# Binding a Mixed Surface on an Archaeal Thioesterase

The target is a putative 4-hydroxybenzoyl-CoA thioesterase from Archaea; the sequence shown may be one domain of it.

Target sequence: MSAAAGKDCFSFDYNVAWVDTDALGIMHFSNYFRLCERTEQLFFESRGLYESEEVFLPRVHASCDYLYPLKFRQRAKVKLSISEIGNRHVTFDYSIVNESEGKISAKCKIIVASVDKNMKPLKISSDIIKRLKGE

The binder is a 63-residue miniprotein.

Starting binder sequence: GYVLIVTDDEEEILRILDEVGDEDEDEEAEIVLNPEPRPSLNPEGNLRMTINGLAVRRRRRRR

Structure prediction before any mutation:
């Protein structure tokens, strides 16, 4: 059975650091976006999608729903999946799990656009699509 | 000239991105990011934060 159905393409384990938290010891909302961004970068590297002359995927939309806190020293698991590959965009879904307490901490969505070096939209090449799918 | 389109509507962002392409090569579109975070509540009443909303700046080629 193949697990490559585009559900969970990648995961990243992270220990909540002192610098991530506010005065209450709870991860600040902005650092959830940072976790998603970091996970995305590692995913791209795992698929051979390094910064190239052809691949510029700036984020054009990012949202997070905050469901349960992450506290200092707790373990988070960031699960990344691809929910859509369009002509000029990719939509990533994130589930950030508080592994220490067994609760989903946040659900996030990030849309990246495919652009050239001048930020003009470009159609996503078949090579990039193959790499995103792990082919 | 050109037209600036600013939206946080996810469906509109996707529609714009799917419509910008080879069919409209006489029109140029630039993606201008909006980094301002905006709080809201999701339908279940939990905090939602949105940043990097799409702002599309289009140029029309004159005859």
């Amino acid at each position: 059975m193949s697990a490559a159905a585009g559900k969970d393409c990648f995961s990243f384990d992270y220990n909540v650091a002192w610098v991530d938290t506010d005065a209450l010891g709870i991860m600040h909302f902005s650092n959830y976006f940072r976790l998603c961004e970091r996970t995305e970068q590692l995913f791209f590297e795992s698929r051979g999608l390094y910064e190239s002359e052809e691949v510029f995927l700036p984020r054009v939309h990012a949202s997070c729903d905050y469901l349960y806190p992450l506290k200092f020293r707790q373990r988070a698991k960031v699960k990344l999946s691809i929910s859509e590959i369009g002509n000029r965009h990719v939509t990533f879904d994130y589930s950030i799990v508080n592994e220490s307490e067994g609760k989903i901490s946040a659900k996030c969505k990030i849309i990246v656009a495919s652009v050239d070096k001048n930020m003009k939209p470009l159609k996503i090449s078949s090579d990039i699509i193959k790499r995103l799918k792990g082919e | 000239g050109y037209v600036l389109i600013v939206t946080d509507d996810e469906e509109e962002i996707l529609r714009i991105l799917d419509e910008v392409g080879d069919e409209d090569e006489d029109e140029e579109a630039e993606i201008v990011l909006n980094p301002e975070p905006r709080p809201s509540l999701n339908p279940e009443g939990n905090l939602r934060m949105t940043i990097n909303g799409l702002a599309v700046r289009r140029r029309r080629r004159r005859r």

The chemical problem is variety. The target site offers greasy side chains (F29, F33, V60, I111, V115), charged ones of both signs (D65 and E84; R59, R88 and K109), and strands and loops whose backbone can hydrogen-bond. A binder must match each kind of surface in the right place. The starting design does not yet do so convincingly: its predicted placement on the target can't be trusted.

Structures and outcomes alike are computed: binding was judged from modelled complexes and the scores of their interfaces, not from experiment. Each round alters the reference, the best design so far, which is replaced only when a round is predicted to improve on it.

## L14T

Problem: Position 14 lies on the binder's first helix. What does L14T do to binding?

Solution: Nothing notable; predicted binding holds steady, and the reference keeps L14. The model now places T14 against the target's H89 and I111, whereas L14 had no reliable placement to compare. Those contacts alone don't explain why the ranking stays level.

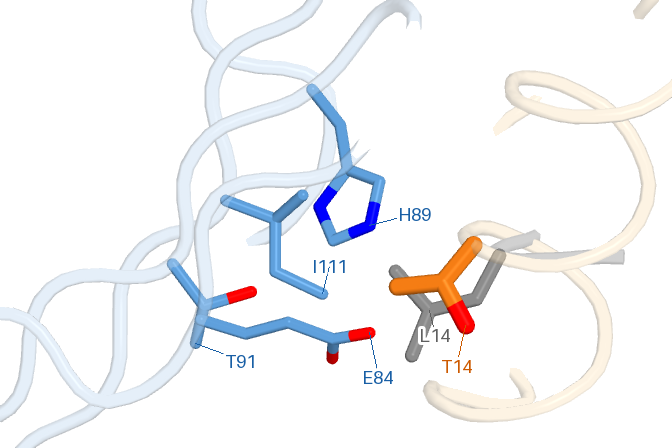
Close-up of L14T, with the old side chain in gray, the new one in orange and target residues E84, H89, T91 and I111 in blue. Throughout, dashed lines are the polar contacts of just the one model drawn; only those that persist from model to model count as bonds in the text.

## L14D

Problem: The same helix position now receives an acid. Would L14D strengthen how the binder grips the target?

Solution: Yes, it is predicted to strengthen binding, and D14 joins the reference. Its side chain hydrogen-bonds to the backbone of the target's N87 and to H89, which it also touches. A likely reason is that a charged, polar group suits this polar stretch of the target better than a greasy one.

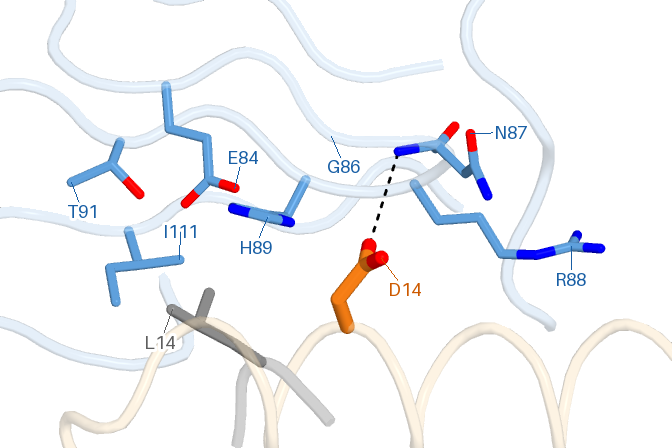
Close-up of L14D with target residues E84, G86, N87, R88, H89, T91 and I111.

## E10S/D14N/V20E/T50W

Problem: I need a binder at least as good as the reference. Does the E10S/D14N/V20E/T50W variant, with three changes on helix 1 and one on strand 3, clear that bar?

Solution: No, it falls far short in the predictions, so none of the changes is kept. In the reference, E10 touches the target's E84 and T91 and hydrogen-bonds to T91, despite sharing E84's charge. D14 holds N87 and H89, V20 sits on P121, and T50 meets S63. The variant has no dependable placement. V20E may contribute by putting charge where a greasy side chain met proline, but the four changes can't be separated.

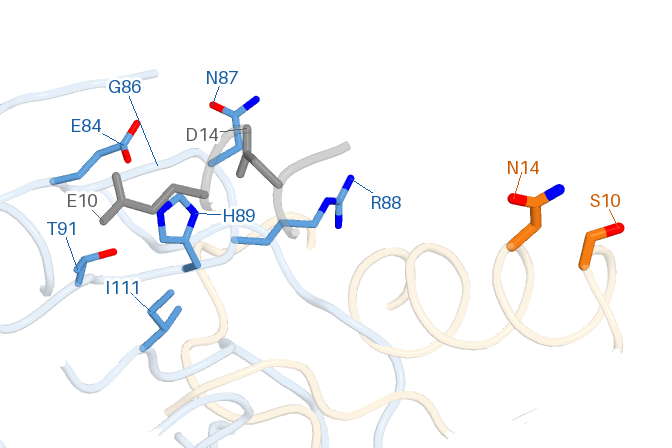
Close-up of E10S/D14N laid onto the earlier design's pose, with target residues E84, G86, N87, R88, H89, T91 and I111.

## D8E/L17V

Problem: One change is in the loop before helix 1, the other on the helix. What's the verdict on D8E/L17V?

Solution: Unfavourable, with much weaker binding predicted; the reference stands. There, D8 rests on the target's H61, while L17 covers R88, A113 and P121. Valine is smaller than leucine and may fill that second area less well. Since D8E came along with it, the blame can't be assigned.

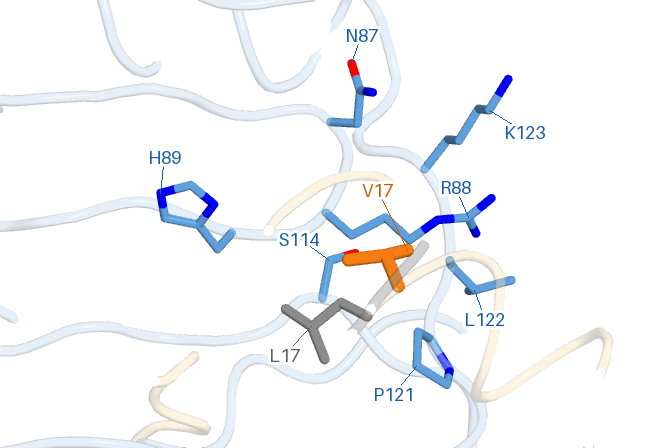
Close-up of L17V laid onto the earlier design's pose, with target residues N87, R88, H89, S114, P121, L122 and K123.

## T50D

Problem: Position 50 is on strand 3. Is the T50D variant worth synthesizing if my goal is tighter predicted binding?

Solution: No, it is predicted to bind far worse, and T50 stays. T50 touches the target's S63 in the reference; with D50 the modelled complex loses its reliable placement. The new negative charge may be poorly accommodated in this version of the binder, though one small contact hardly accounts for so large a drop.

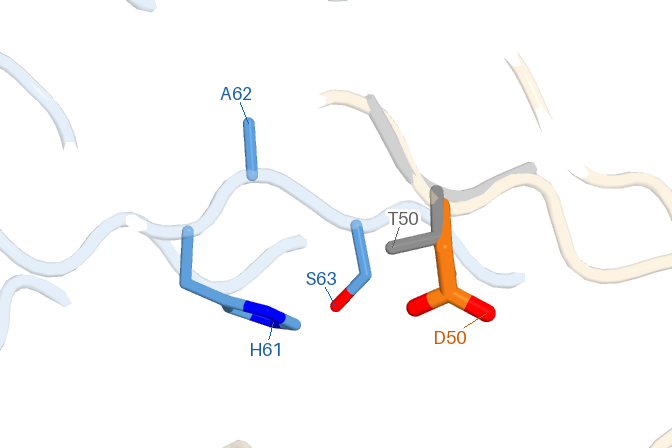
Close-up of T50D with target residues H61, A62 and S63.

## I31W/G53Y

Problem: Two larger, aromatic side chains arrive, one on strand 1 and one in a loop. What does I31W/G53Y do to binding?

Solution: It is predicted to strengthen binding, and both changes enter the reference. I31 already touched the target's V115, M119 and P121; W31 meets P58, V115 and M119, and its side chain hydrogen-bonds to the backbone of R59. G53 made almost no contact, while Y53 covers R59, V60 and H61 and pairs backbone to backbone with V60. The added aromatic surface probably helps, but the pair was tested together, so neither change earns the credit alone.

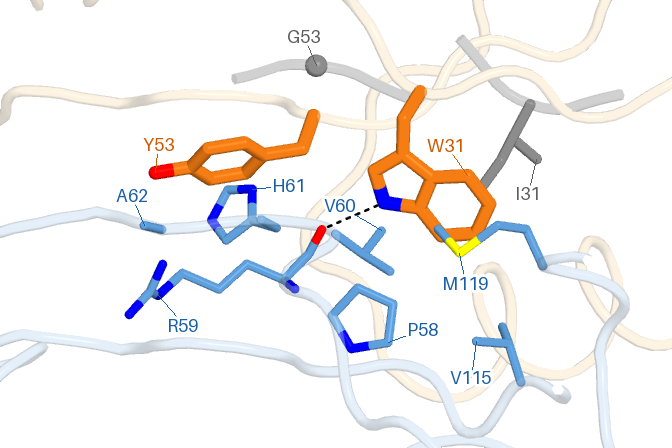
Close-up of I31W/G53Y, the old binder laid onto the new pose, with target residues P58, R59, V60, H61, A62, V115 and M119.

## M49F/Y53D

Problem: One change is on strand 3, the other in the loop after it. Would M49F/Y53D strengthen how the binder grips the target?

Solution: No, it is predicted to weaken the grip severely, and the reference stays. M49 sits among the target's F29, F33 and Y66, with a backbone pairing to C64; Y53 covers R59, V60 and H61. Y53D removes an aromatic ring from that second patch, a plausible part of the loss. Whether F49 also hurts can't be told from this pair.

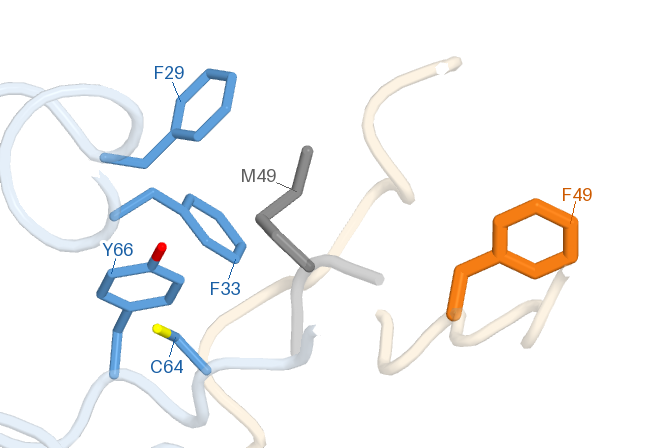
Close-up of M49F laid onto the earlier design's pose, with target residues F29, F33, C64 and Y66.

## N42R/L47E/M49D/T50F

Problem: I need a binder at least as good as the reference. Does the N42R/L47E/M49D/T50F variant, changed on strands 2 and 3, clear that bar?

Solution: No, it is predicted to fall far short, and nothing is carried forward. In the reference, N42 hydrogen-bonds to the target's D65, L47 lies on Y66, M49 sits among F29, F33 and Y66, and T50 touches S63. M49D would set a charge among aromatic rings, a likely source of trouble, but any of the four could share the blame.

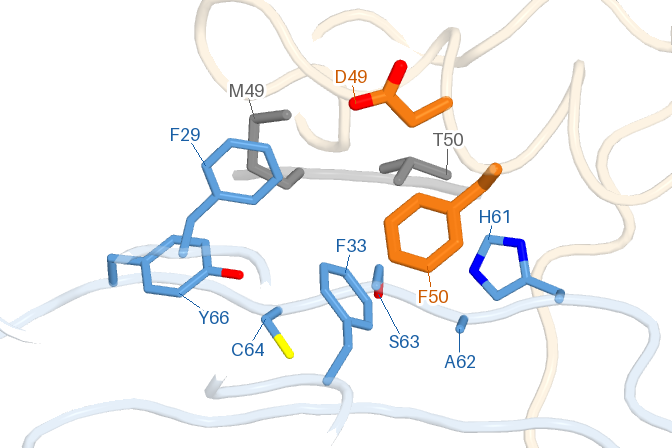
Close-up of M49D/T50F laid onto the earlier design's pose, with target residues F29, F33, H61, A62, S63, C64 and Y66.

## W31M

Problem: Strand 1 trades its tryptophan for a slimmer, flexible side chain. What's the verdict on W31M?

Solution: Unfavourable, with weaker binding predicted; W31 remains. W31 touches the target's P58, V115 and M119 and hydrogen-bonds to the backbone of R59. M31 makes only faint contact with V60, A113, V115, M119 and P121. Methionine is smaller and can't supply the side-chain hydrogen bond, which fits the loss.

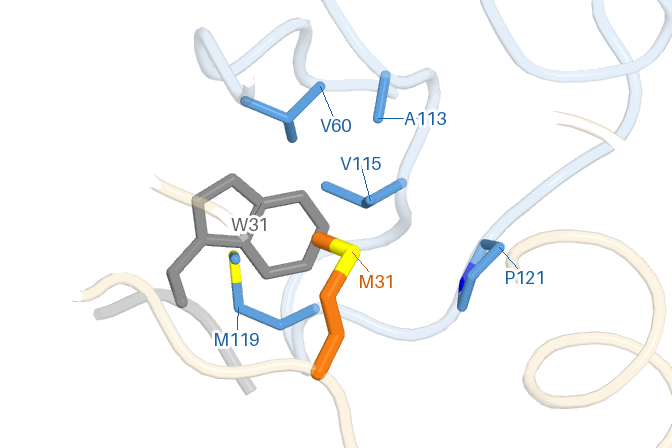
Close-up of W31M, the old binder laid onto the new pose, with target residues V60, A113, V115, M119 and P121.

## L54K

Problem: Position 54 lies on strand 4. Is the L54K variant worth synthesizing if my goal is tighter predicted binding?

Solution: No, it is predicted to bind far worse, so L54 stays. In the reference L54 rests against the target's V60, and the variant has no trustworthy placement. A charged lysine is a poor partner for valine, which may explain the direction of the change, if not its size.

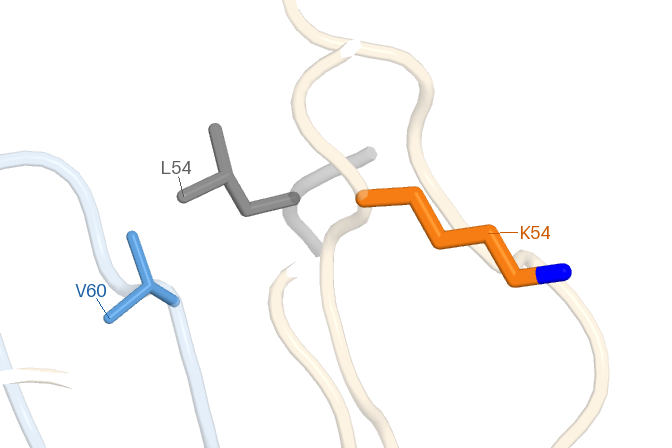
Close-up of L54K with target residue V60.

## D14L

Problem: Helix position 14 returns to its original leucine, now within the improved binder. What does D14L do to binding?

Solution: It is predicted to weaken binding greatly, and D14 is retained. D14 hydrogen-bonds to the target's N87 and to the backbone of R88, and touches H89. L14 keeps H89 and gains I111, but leucine's side chain can't hydrogen-bond, so that polar network goes. Nearby, D8 also loses its contact with H61.

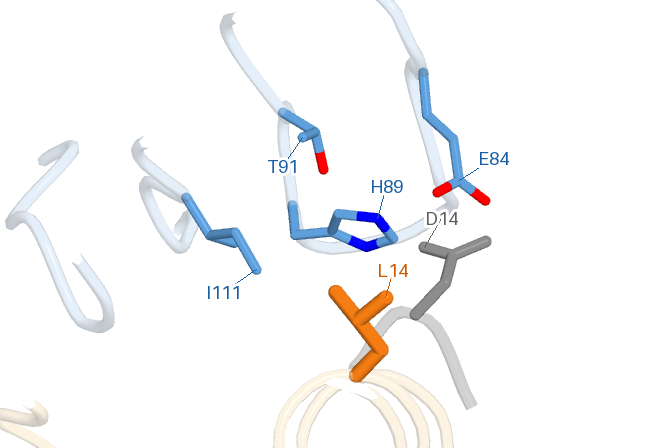
Close-up of D14L, the old binder laid onto the new pose, with target residues E84, H89, T91 and I111.

## E10Q/D14V/W31E/R48K

Problem: Two helix positions and two strand positions change at once. Would E10Q/D14V/W31E/R48K strengthen how the binder grips the target?

Solution: No, it is predicted to weaken the grip drastically, and the reference stands. There, E10 forms a salt bridge with the target's K109, D14 bonds around N87 and R88, W31 covers P58, V115 and M119, and R48 forms a salt bridge with D65. W31E puts charge in a largely greasy area, one plausible fault. R48K keeps its positive charge, so its share is especially uncertain.

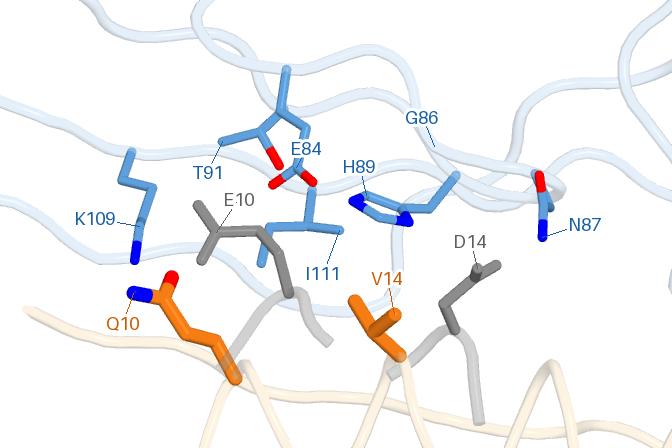
Close-up of E10Q/D14V laid onto the earlier design's pose, with target residues E84, G86, N87, H89, T91, K109 and I111.

## E10Q/D14G

Problem: I need a binder at least as good as the reference. Does the E10Q/D14G variant, altered only on helix 1, clear that bar?

Solution: Yes, it matches it in the predictions, but without a gain the reference stays as it was. E10's salt bridge with the target's K109 disappears, and G14 scarcely meets H89. In exchange, Q10 hydrogen-bonds to H61 and S63 and touches K109 and I111. The new polar contacts may offset the lost ones.

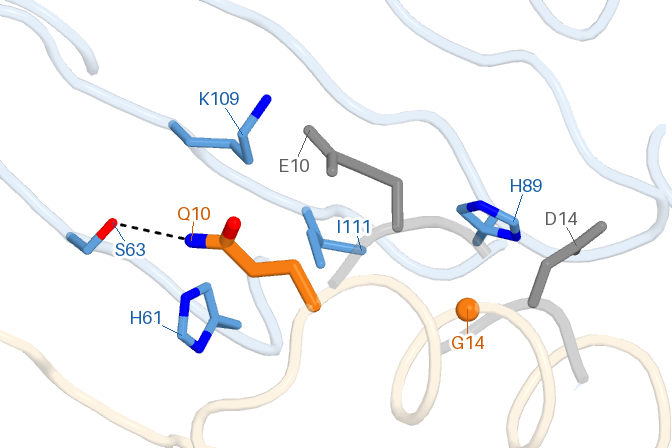
Close-up of E10Q/D14G, the old binder laid onto the new pose, with target residues H61, S63, H89, K109 and I111.

## R48H/I51V

Problem: Both changes fall on strand 3. What's the verdict on R48H/I51V?

Solution: Unfavourable, with far weaker binding predicted; neither change is kept. R48 forms a salt bridge with the target's D65, while I51 touches F33 and pairs through its backbone with A62. Histidine carries positive charge less reliably than arginine, and this may weaken the pull on D65. The smaller V51 could matter too; the round doesn't separate them.

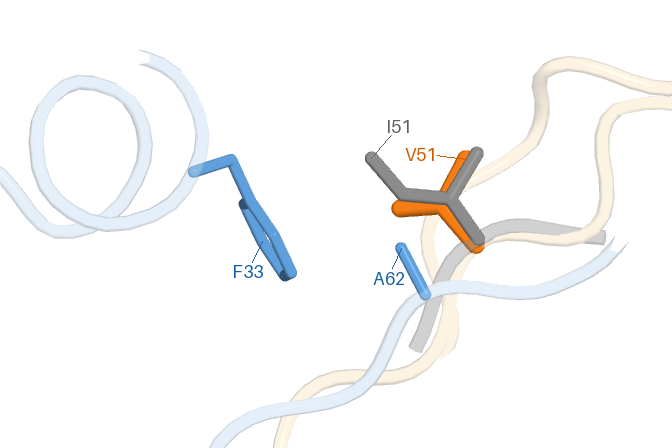
Close-up of I51V with target residues F33 and A62.

## V20L/I51Q

Problem: One change is on helix 1, the other on strand 3. Is the V20L/I51Q variant worth synthesizing if my goal is tighter predicted binding?

Solution: No, it is predicted to bind less well, and the reference stays. L20 still rests on the target's P121, as V20 did. Q51 keeps the backbone pairing with A62 but loses I51's contact with F33, perhaps because a polar side chain suits that ring less well. W31 and L54 also lose contacts, with P58 and V60, so the cause isn't settled.

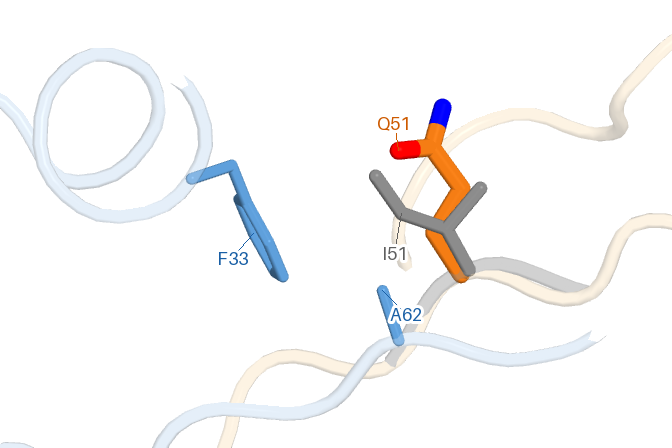
Close-up of I51Q with target residues F33 and A62.

## R48D

Problem: A basic residue on strand 3 becomes acidic. What does R48D do to binding?

Solution: It is predicted to weaken binding greatly, so R48 stays. R48 touches the target's D65 and forms a salt bridge with it. D48 would bring a negative charge towards another negative charge, so attraction probably becomes repulsion. This was the only change in the round.

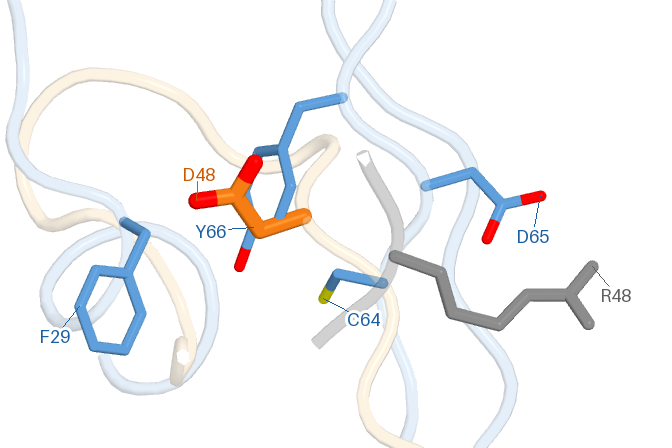
Close-up of R48D laid onto the earlier design's pose, with target residues F29, C64, D65 and Y66.

## E10P/W31M/T50D/N52Y

Problem: Helix 1, strand 1 and two places on strand 3 change together. Would E10P/W31M/T50D/N52Y strengthen how the binder grips the target?

Solution: Yes, it is predicted to strengthen binding by a large margin, and all four changes enter the reference. P10 gives up E10's salt bridge with the target's K109 and rests on I111. M31 touches M119 and P121, D50 hydrogen-bonds to H61, and Y52 lies against H61 where N52 had hydrogen-bonded. New polar contacts around H61 may help, but W31M and T50D each looked harmful alone in earlier references. The benefit therefore belongs to the combination, and the contacts don't fully explain it.

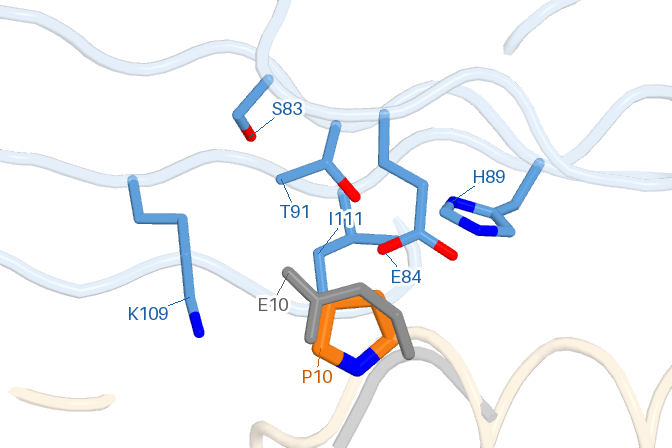
Close-up of E10P with target residues S83, E84, H89, T91, K109 and I111.

## D8R/Y53K

Problem: I need a binder at least as good as the reference. Does the D8R/Y53K variant, with two loop positions made basic, clear that bar?

Solution: No, it is predicted to fall far short, and neither change is kept. D8 touches the target's H61, and its backbone hydrogen-bonds to K109; Y53 covers R59, V60 and H61. Both changes bring positive charge near basic target residues, so repulsion is a reasonable suspicion. Their separate effects remain unknown.

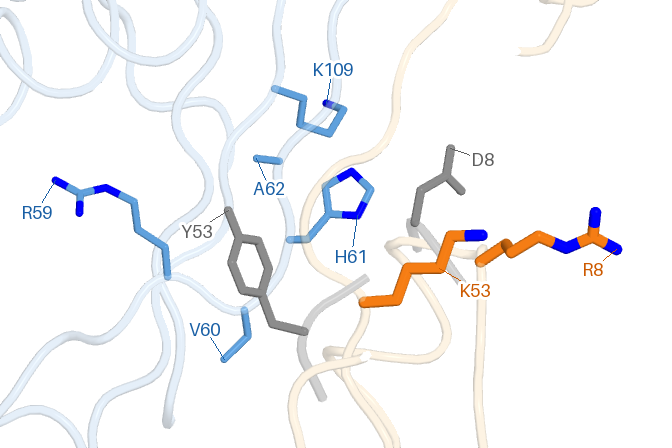
Close-up of Y53K/D8R with target residues R59, V60, H61, A62 and K109.

## R48L

Problem: Strand 3's arginine becomes a greasy, uncharged residue. What's the verdict on R48L?

Solution: Unfavourable, with far weaker binding predicted; R48 stays. Leucine can't form the salt bridge that R48 makes with the target's D65. Losing that attraction probably matters, since here, as in R48D, nothing else changed.

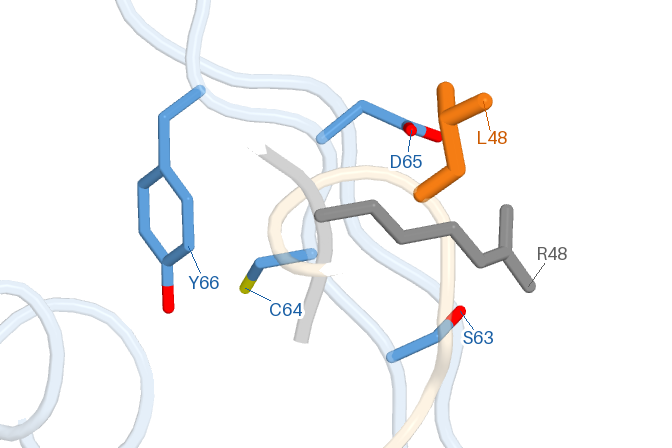
Close-up of R48L laid onto the earlier design's pose, with target residues S63, C64, D65 and Y66.

## The Best Design

The best design overall is the E10P/W31M/T50D/N52Y variant, which also carries the earlier D14 and Y53. It is predicted to be far better than the starting binder, with a confidently modelled interface.

Final binder sequence: GYVLIVTDDPEEIDRILDEVGDEDEDEEAEMVLNPEPRPSLNPEGNLRMDIYYLAVRRRRRRR

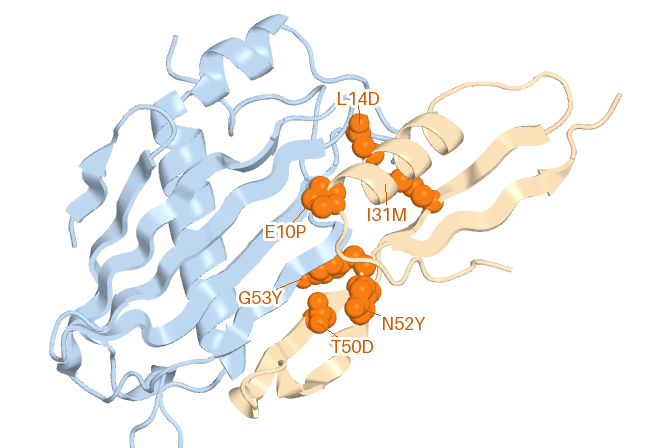
The whole final complex, with the target in pale blue, the binder in pale orange and the side chains that differ from the start as orange spheres.

## What This Target Wants from a Binder

The clearest lesson is at position 48. The predictions favor arginine facing the target's D65: aspartate and leucine each fail badly alone. Lysine and histidine appear only in failed combinations, so they remain unresolved.

At position 14, they favor aspartate near N87, R88 and H89 over leucine or threonine. It isn't indispensable, since glycine held level when Q10 came with it.

Strand 3 calls for greasy side chains at 49 and 51, beside F29 and F33. Charge at 49 and a polar group at 51 appear only in losing combinations, so this advice is tentative. Leucine at 54 is favored over lysine, though its contact with V60 is absent from the final model. In the loop, tyrosine at 53 suits R59, V60 and H61; aspartate and lysine there both accompany large predicted losses.

Positions 10, 31, 50 and 52 depend on their surroundings. Proline, methionine, aspartate and tyrosine work there as a set, yet M31 and D50 each fared worse alone in earlier references. The predictions favor testing such changes together, keeping R48 opposite D65, and avoiding charge against the greasy patches.